# Designing a minibinder against the flagellar protein FlbD

The surface this binder covers on FlbD, a flagellar protein from Bacillota, runs from an exposed strand edge, across a hydrophobic patch, and along an arginine-rich helix. The 85-residue binder meets it with an N-terminal loop and two helices.

Target sequence: MIVLTKLRGERFTLNCDLIETITENPDTTILLTNGSLHIVKEPMQEVIDKTVEFRRRIYRDNISM

Starting binder: SKSKVSFPLVVRRELIRAIAEDLLSGRFSESQRRRLKEVMKREILAIRREHGREPARAIAREVLQAAIDNDDPDVARVALEMLAQ

Predicted starting complex, target first:
């Protein structure tokens, strides 16, 4: 789960495991595997970075045991 | 509009880079390193299944080069195993 911002400023959580593609034109549009579209304020690279950090935290937690 | 980015591929590549950085840092125990290597192998194999042999080989070569640059034969061996796939 990552936190993103709608164009009107509202924050929401998105299951990054469902993201299929991201485009910038110029707003960041996220296509989910279920066909849903989300337009967000974050640039594409920030969505990628948040997703990687979320998954990095998971594997680090798993290896601590 | 056809500048689509395959999000799963990009994220897997970045995650593999992060895992390699963790392995090469020397900050983890032997048991933690073993688990990190398994996560890295799993991610590379997922690239191969989902995106084909060449993207998987490309990231494995990148890991190999990083391992050589850091004189880490253990990580280098993992990368070589993945390249043999």

All structures and outcomes here come from computation, not from experiments. Each step edits the current lead, initially the starting binder, and is judged against it. Residues belong to the binder unless labelled as target or FlbD.

## The hydrophobic patch and the basic helix

Step 1 combines S6D, L15H and D22E. S6 grazes target E20, L15 rests against target R55, R56 and Y59, and D22 forms salt bridges with target R56 and R60 and a hydrogen bond to target Y59. Predicted binding is much weaker. E22 keeps those polar contacts, but H15 retains only target Y59, so lost leucine packing is a plausible cause.

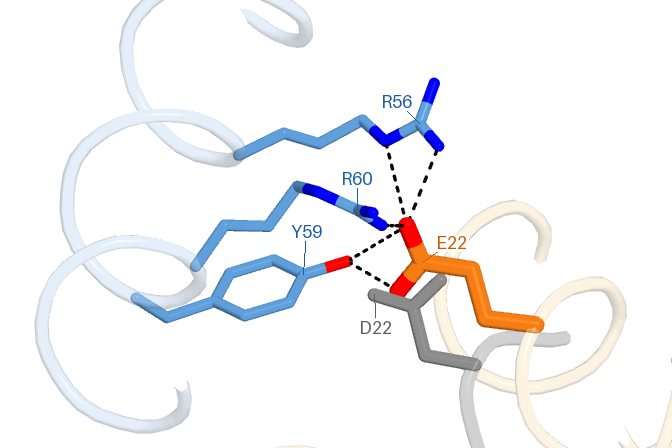
D22E beside target R56, Y59 and R60, with the old side chain gray, the new one orange and target residues blue. In every panel, a dashed line is a polar contact in that particular model; the text goes by what most predictions agree on, which may be fewer bonds.

Step 2 makes K4Y, F7V and F28E. K4 touches target T21, F28 touches target I63, and F7 nestles among target I19, I22, V47, I48 and T51. The set is expected to hurt. Y4 adds target T23, but V7 reaches only the strand side of the patch and E28 skims the surface, suggesting a loss of hydrophobic contact at both ends.

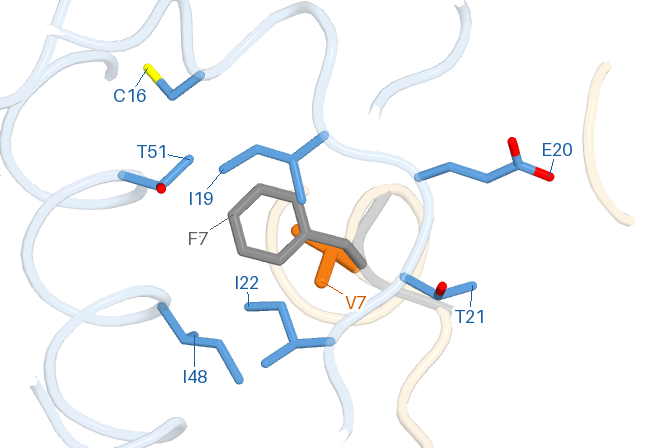
F7V among target I19, I22, I48 and T51.

Step 3 pairs L15K with E21Y in the first helix, where L15 lies along FlbD's helix and E21 brushes target R56. The result is a far poorer predicted binder, with no reliable placement. Lysine may be repelled by the target's arginines.

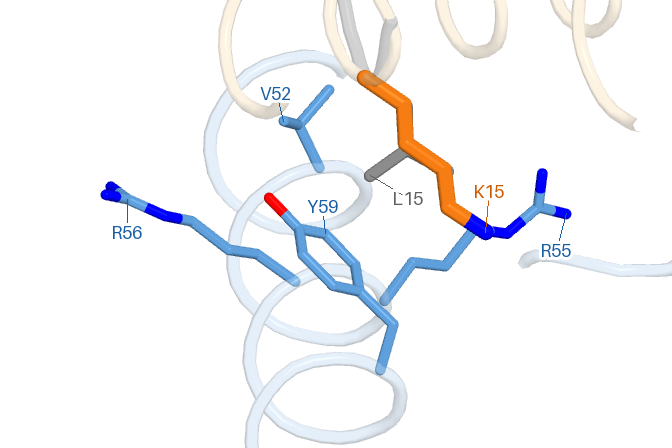
L15K near target R55, R56 and Y59.

Step 4 tries F7I, D22W and Q32V, changing the ring in the patch, the salt-bridging aspartate and a second-helix contact with target I63. This is predicted to be strongly deleterious. No dependable complex emerges, perhaps because aromatic packing and charge pairing disappear together.

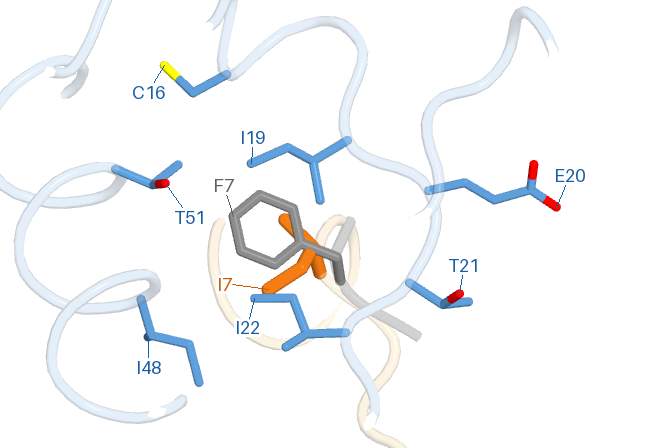
F7I with target I19, I22, I48 and T51.

Step 5 revisits the ring and aspartate with F7M and D22V, adding V11R where valine touches target T51 and R55. Predicted binding is far weaker. The binding mode is uncertain, though removing an acid and adding an arginine seems ill suited to a basic helix.

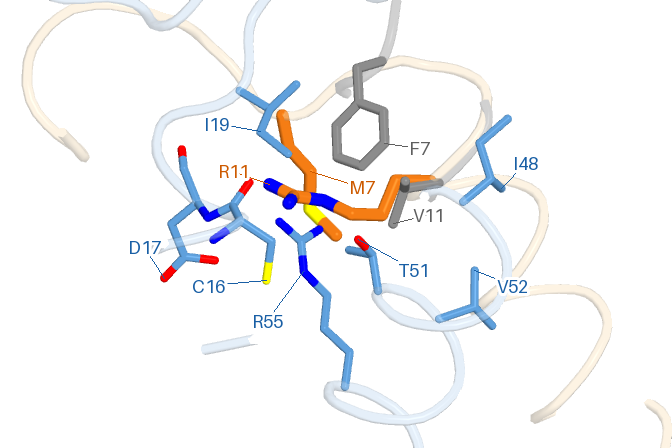
F7M and V11R, overlaid on the earlier pose, near target I48, T51 and R55.

## The strand edge and its neighbours

Step 6 brings V5N, F7Y and D22W. V5 and F7 form backbone hydrogen bonds with target I22 and E20 respectively, V5 also touches target M44, and D22 holds the target arginines. These edits are expected to hurt badly. The model cannot place this variant confidently, so there are no contacts to explain why.

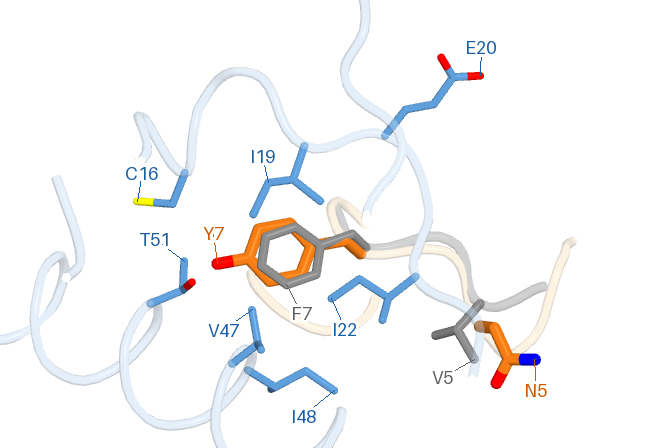
F7Y and V5N, overlaid on the earlier pose, near target I19, E20 and I22.

Step 7 puts F7Y in the patch alongside K4R and F28V, whose original residues touch target T21 and I63. Predicted binding is much weaker. Y7 hydrogen-bonds to target T51 and the target C16 backbone but loses target V47 and I48, while R4 and V28 make little or no contact. The new hydrogen bonds apparently cannot repay the lost packing.

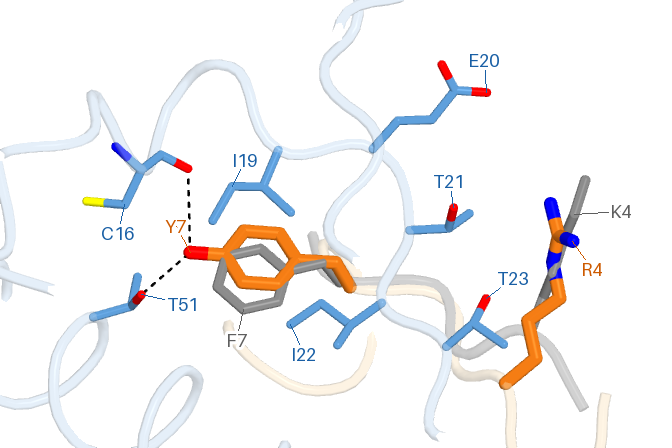
F7Y and K4R with target C16, T21 and T51.

Step 8 applies V5G, F7L and L15D to the residues contacting FlbD's strand, patch and helix, respectively. The variant is a poorer predicted binder. It shifts on the target: D15 forms a salt bridge with target R55, L7 lies against target D17 and R55, and both backbone bonds at positions 5 and 7 vanish. Flexible glycine and the missing ring may loosen this end.

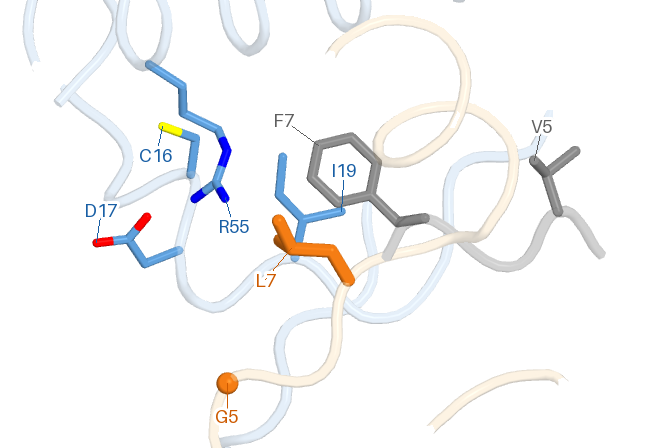
F7L and V5G near target D17, I19 and R55, with the old binder overlaid on the new pose.

## The first helix and the N-terminal loop

Step 9 shortens two side chains with V11A and E14D. V11 touches target T51 and R55, and E14 touches target V52. Predicted binding is stronger, and both edits enter the current lead. A11 only grazes FlbD, while D14 hydrogen-bonds to target Q45 and contacts target I48, despite the like charge of nearby target D49. The A18 backbone gains a hydrogen bond to target Y59, so the smaller residues may let the helix settle better.

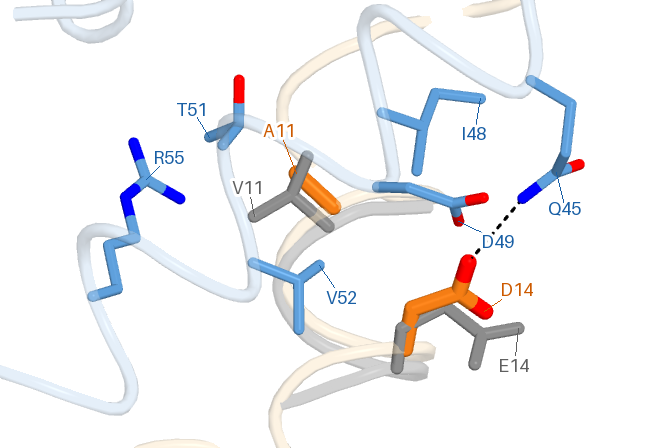
E14D and V11A facing target Q45, I48, D49 and T51.

Step 10 introduces K2N, S6P and P8E. K2 touches target N25, while P8 and, faintly, S6 meet target E20. The combination is predicted to be deleterious. N2 hydrogen-bonds to target N25 and E8 pairs with target R55, but D14 loses target Q45 and I48, which may outweigh those gains.

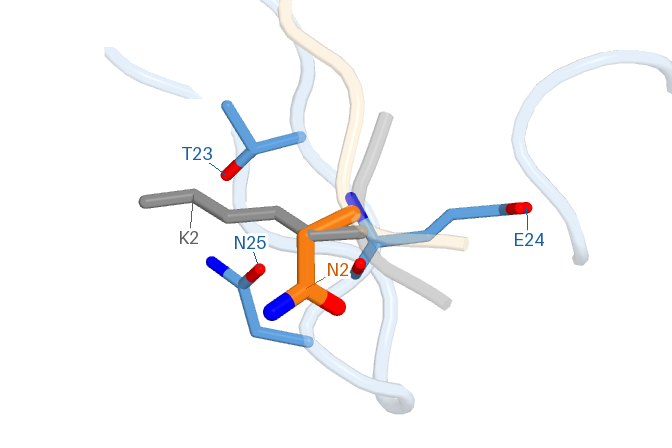
K2N beside target T23, E24 and N25.

Step 11 makes S1R and L15W. S1 brushes target E24 and N25, and L15 now sits against target R55 and Y59. Predicted binding is far weaker. W15 adds target R56, but A18, I19 and D22 each lose a contact with target Y59. The bulky indole probably disturbs its neighbours' fit.

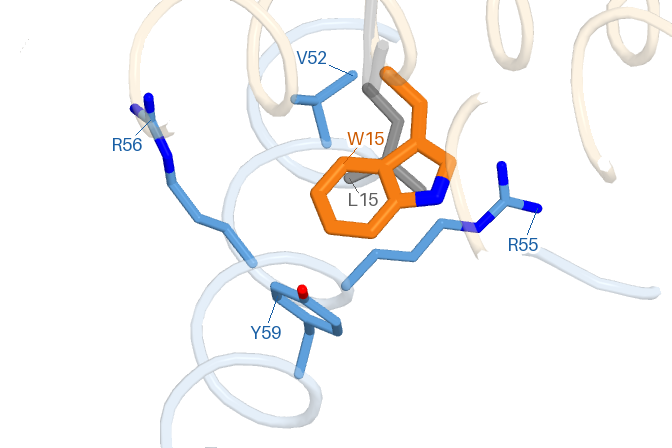
L15W against target R55, R56 and Y59.

Step 12 combines V5L at the strand edge, F7V in the patch and E21I, replacing a glutamate that now pairs with target R56. This is expected to hurt greatly. No trustworthy pose results, possibly reflecting an underfilled patch and a missing salt bridge.

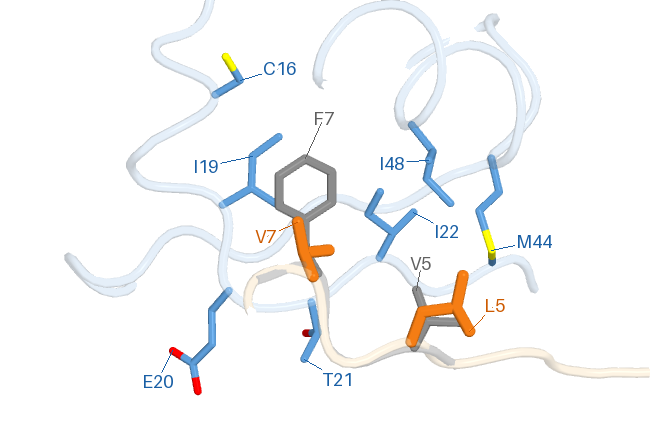
F7V and V5L near target I19, I22, M44 and I48.

## Along FlbD's helix toward its C-terminus

Step 13 tries K4P, A18V and F28Y. K4 touches target T21, A18 meets target R56 and Y59, and F28 rests on target I63. The trio is predicted to be beneficial and joins the current lead. P4 keeps target T21, V18 gains target V52 while losing the backbone bond to target Y59, and Y28 adds a hydrogen bond to target R60 without giving up its packing. The extra contacts plausibly help, although no edit is tested alone.

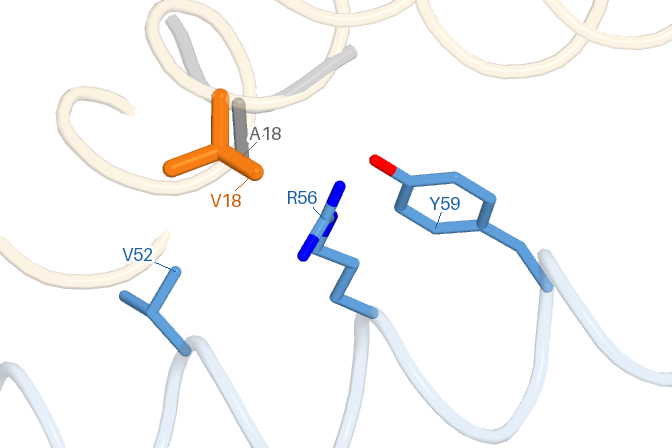
A18V beside target V52, R56 and Y59.

Step 14 makes D14N, L15E and Y28F. D14 and Y28 hydrogen-bond to target Q45 and R60 respectively, and L15 contacts target R55 and Y59. This gives a much poorer predicted binder. Both hydrogen bonds go, and E15 trades target Y59 for a salt bridge with target R55, apparently too little compensation.

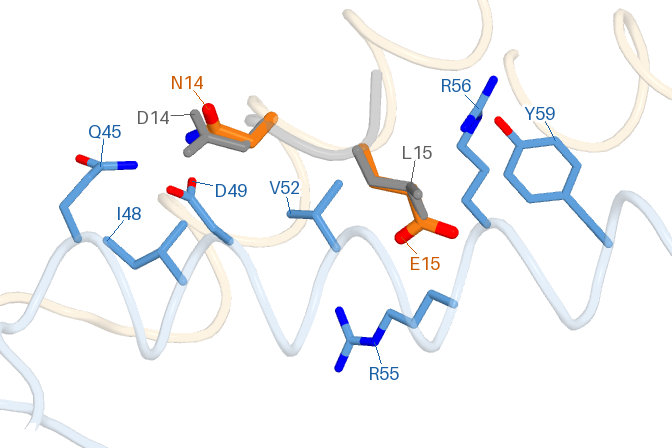
L15E and D14N with target Q45, I48, R55 and Y59.

Step 15 introduces V5Y, D22R and V39I. V5 pairs with FlbD's strand, D22 bridges to target R56, and both D22 and V39 contact target Y59. Predicted binding is much weaker, and the placement is unreliable. Charge reversal facing the target arginines is one likely contributor.

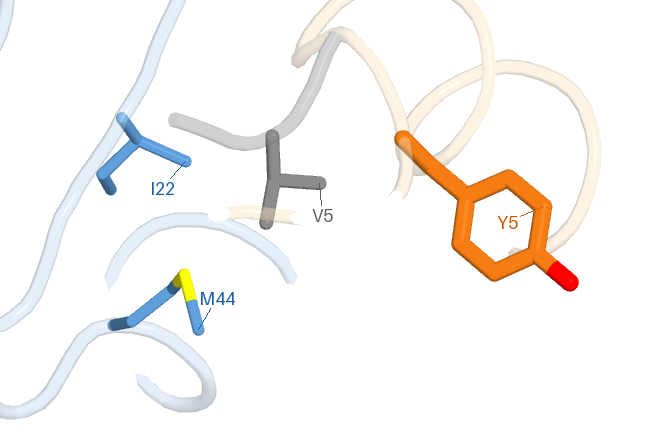
V5Y, overlaid on the earlier pose, near target I22 and M44.

Step 16 combines K2N, R27E and R35K. K2 skims target T23 to N25, R27 has no lasting contact, and R35 touches target I63 and hydrogen-bonds to the target N62 backbone. The edits are expected to help and are kept. N2 and E27 gain no contacts, and K35 retains only the packing, so contacts do not explain the improvement. Reduced positive charge may suit this basic surface.

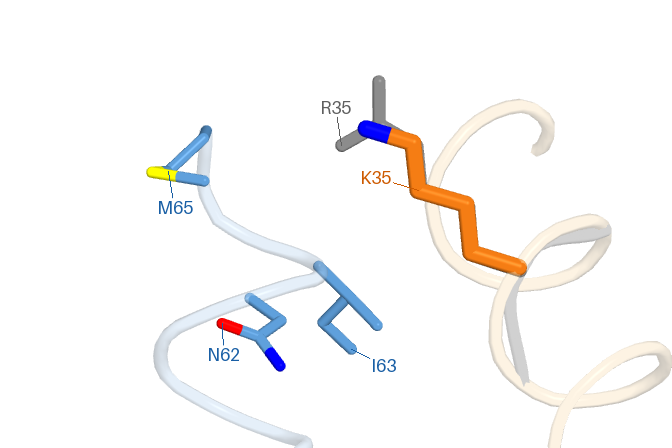
R35K near target N62, I63 and M65.

## What FlbD wants from a binder

The best design carries K2N, K4P, V11A, E14D, A18V, R27E, F28Y and R35K. Its interface is confidently modelled, and its predicted binding is far stronger than the starting binder's.

Final binder: SNSPVSFPLVARRDLIRVIAEDLLSGEYSESQRRKLKEVMKREILAIRREHGREPARAIAREVLQAAIDNDDPDVARVALEMLAQ

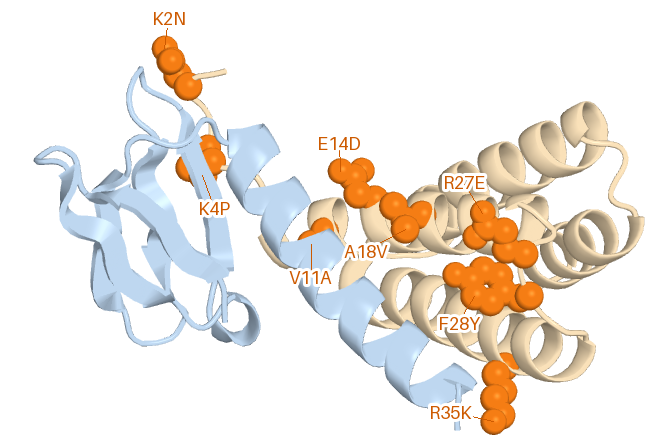
The final complex, with FlbD pale blue, the binder pale orange and side chains that differ from the start as orange spheres.

The predictions favor backbone pairing with FlbD's strand through V5 and F7, with phenylalanine spanning the hydrophobic patch. Along FlbD's helix, they favor leucine at binder position 15, aspartate at 22 facing target R56, and nonpolar I19, L36 and V39 around target Y59. Compact A11, D14 and V18 and a hydrogen-bonding Y28 are also favored, though these edits arrive in groups.

Every variant replacing V5, F7, L15 or D22 has weaker predicted binding, always with other edits present. With that caveat, the predictions argue against a smaller or more polar residue at 7, charge or bulk at 15, and positive side chains facing FlbD's arginines.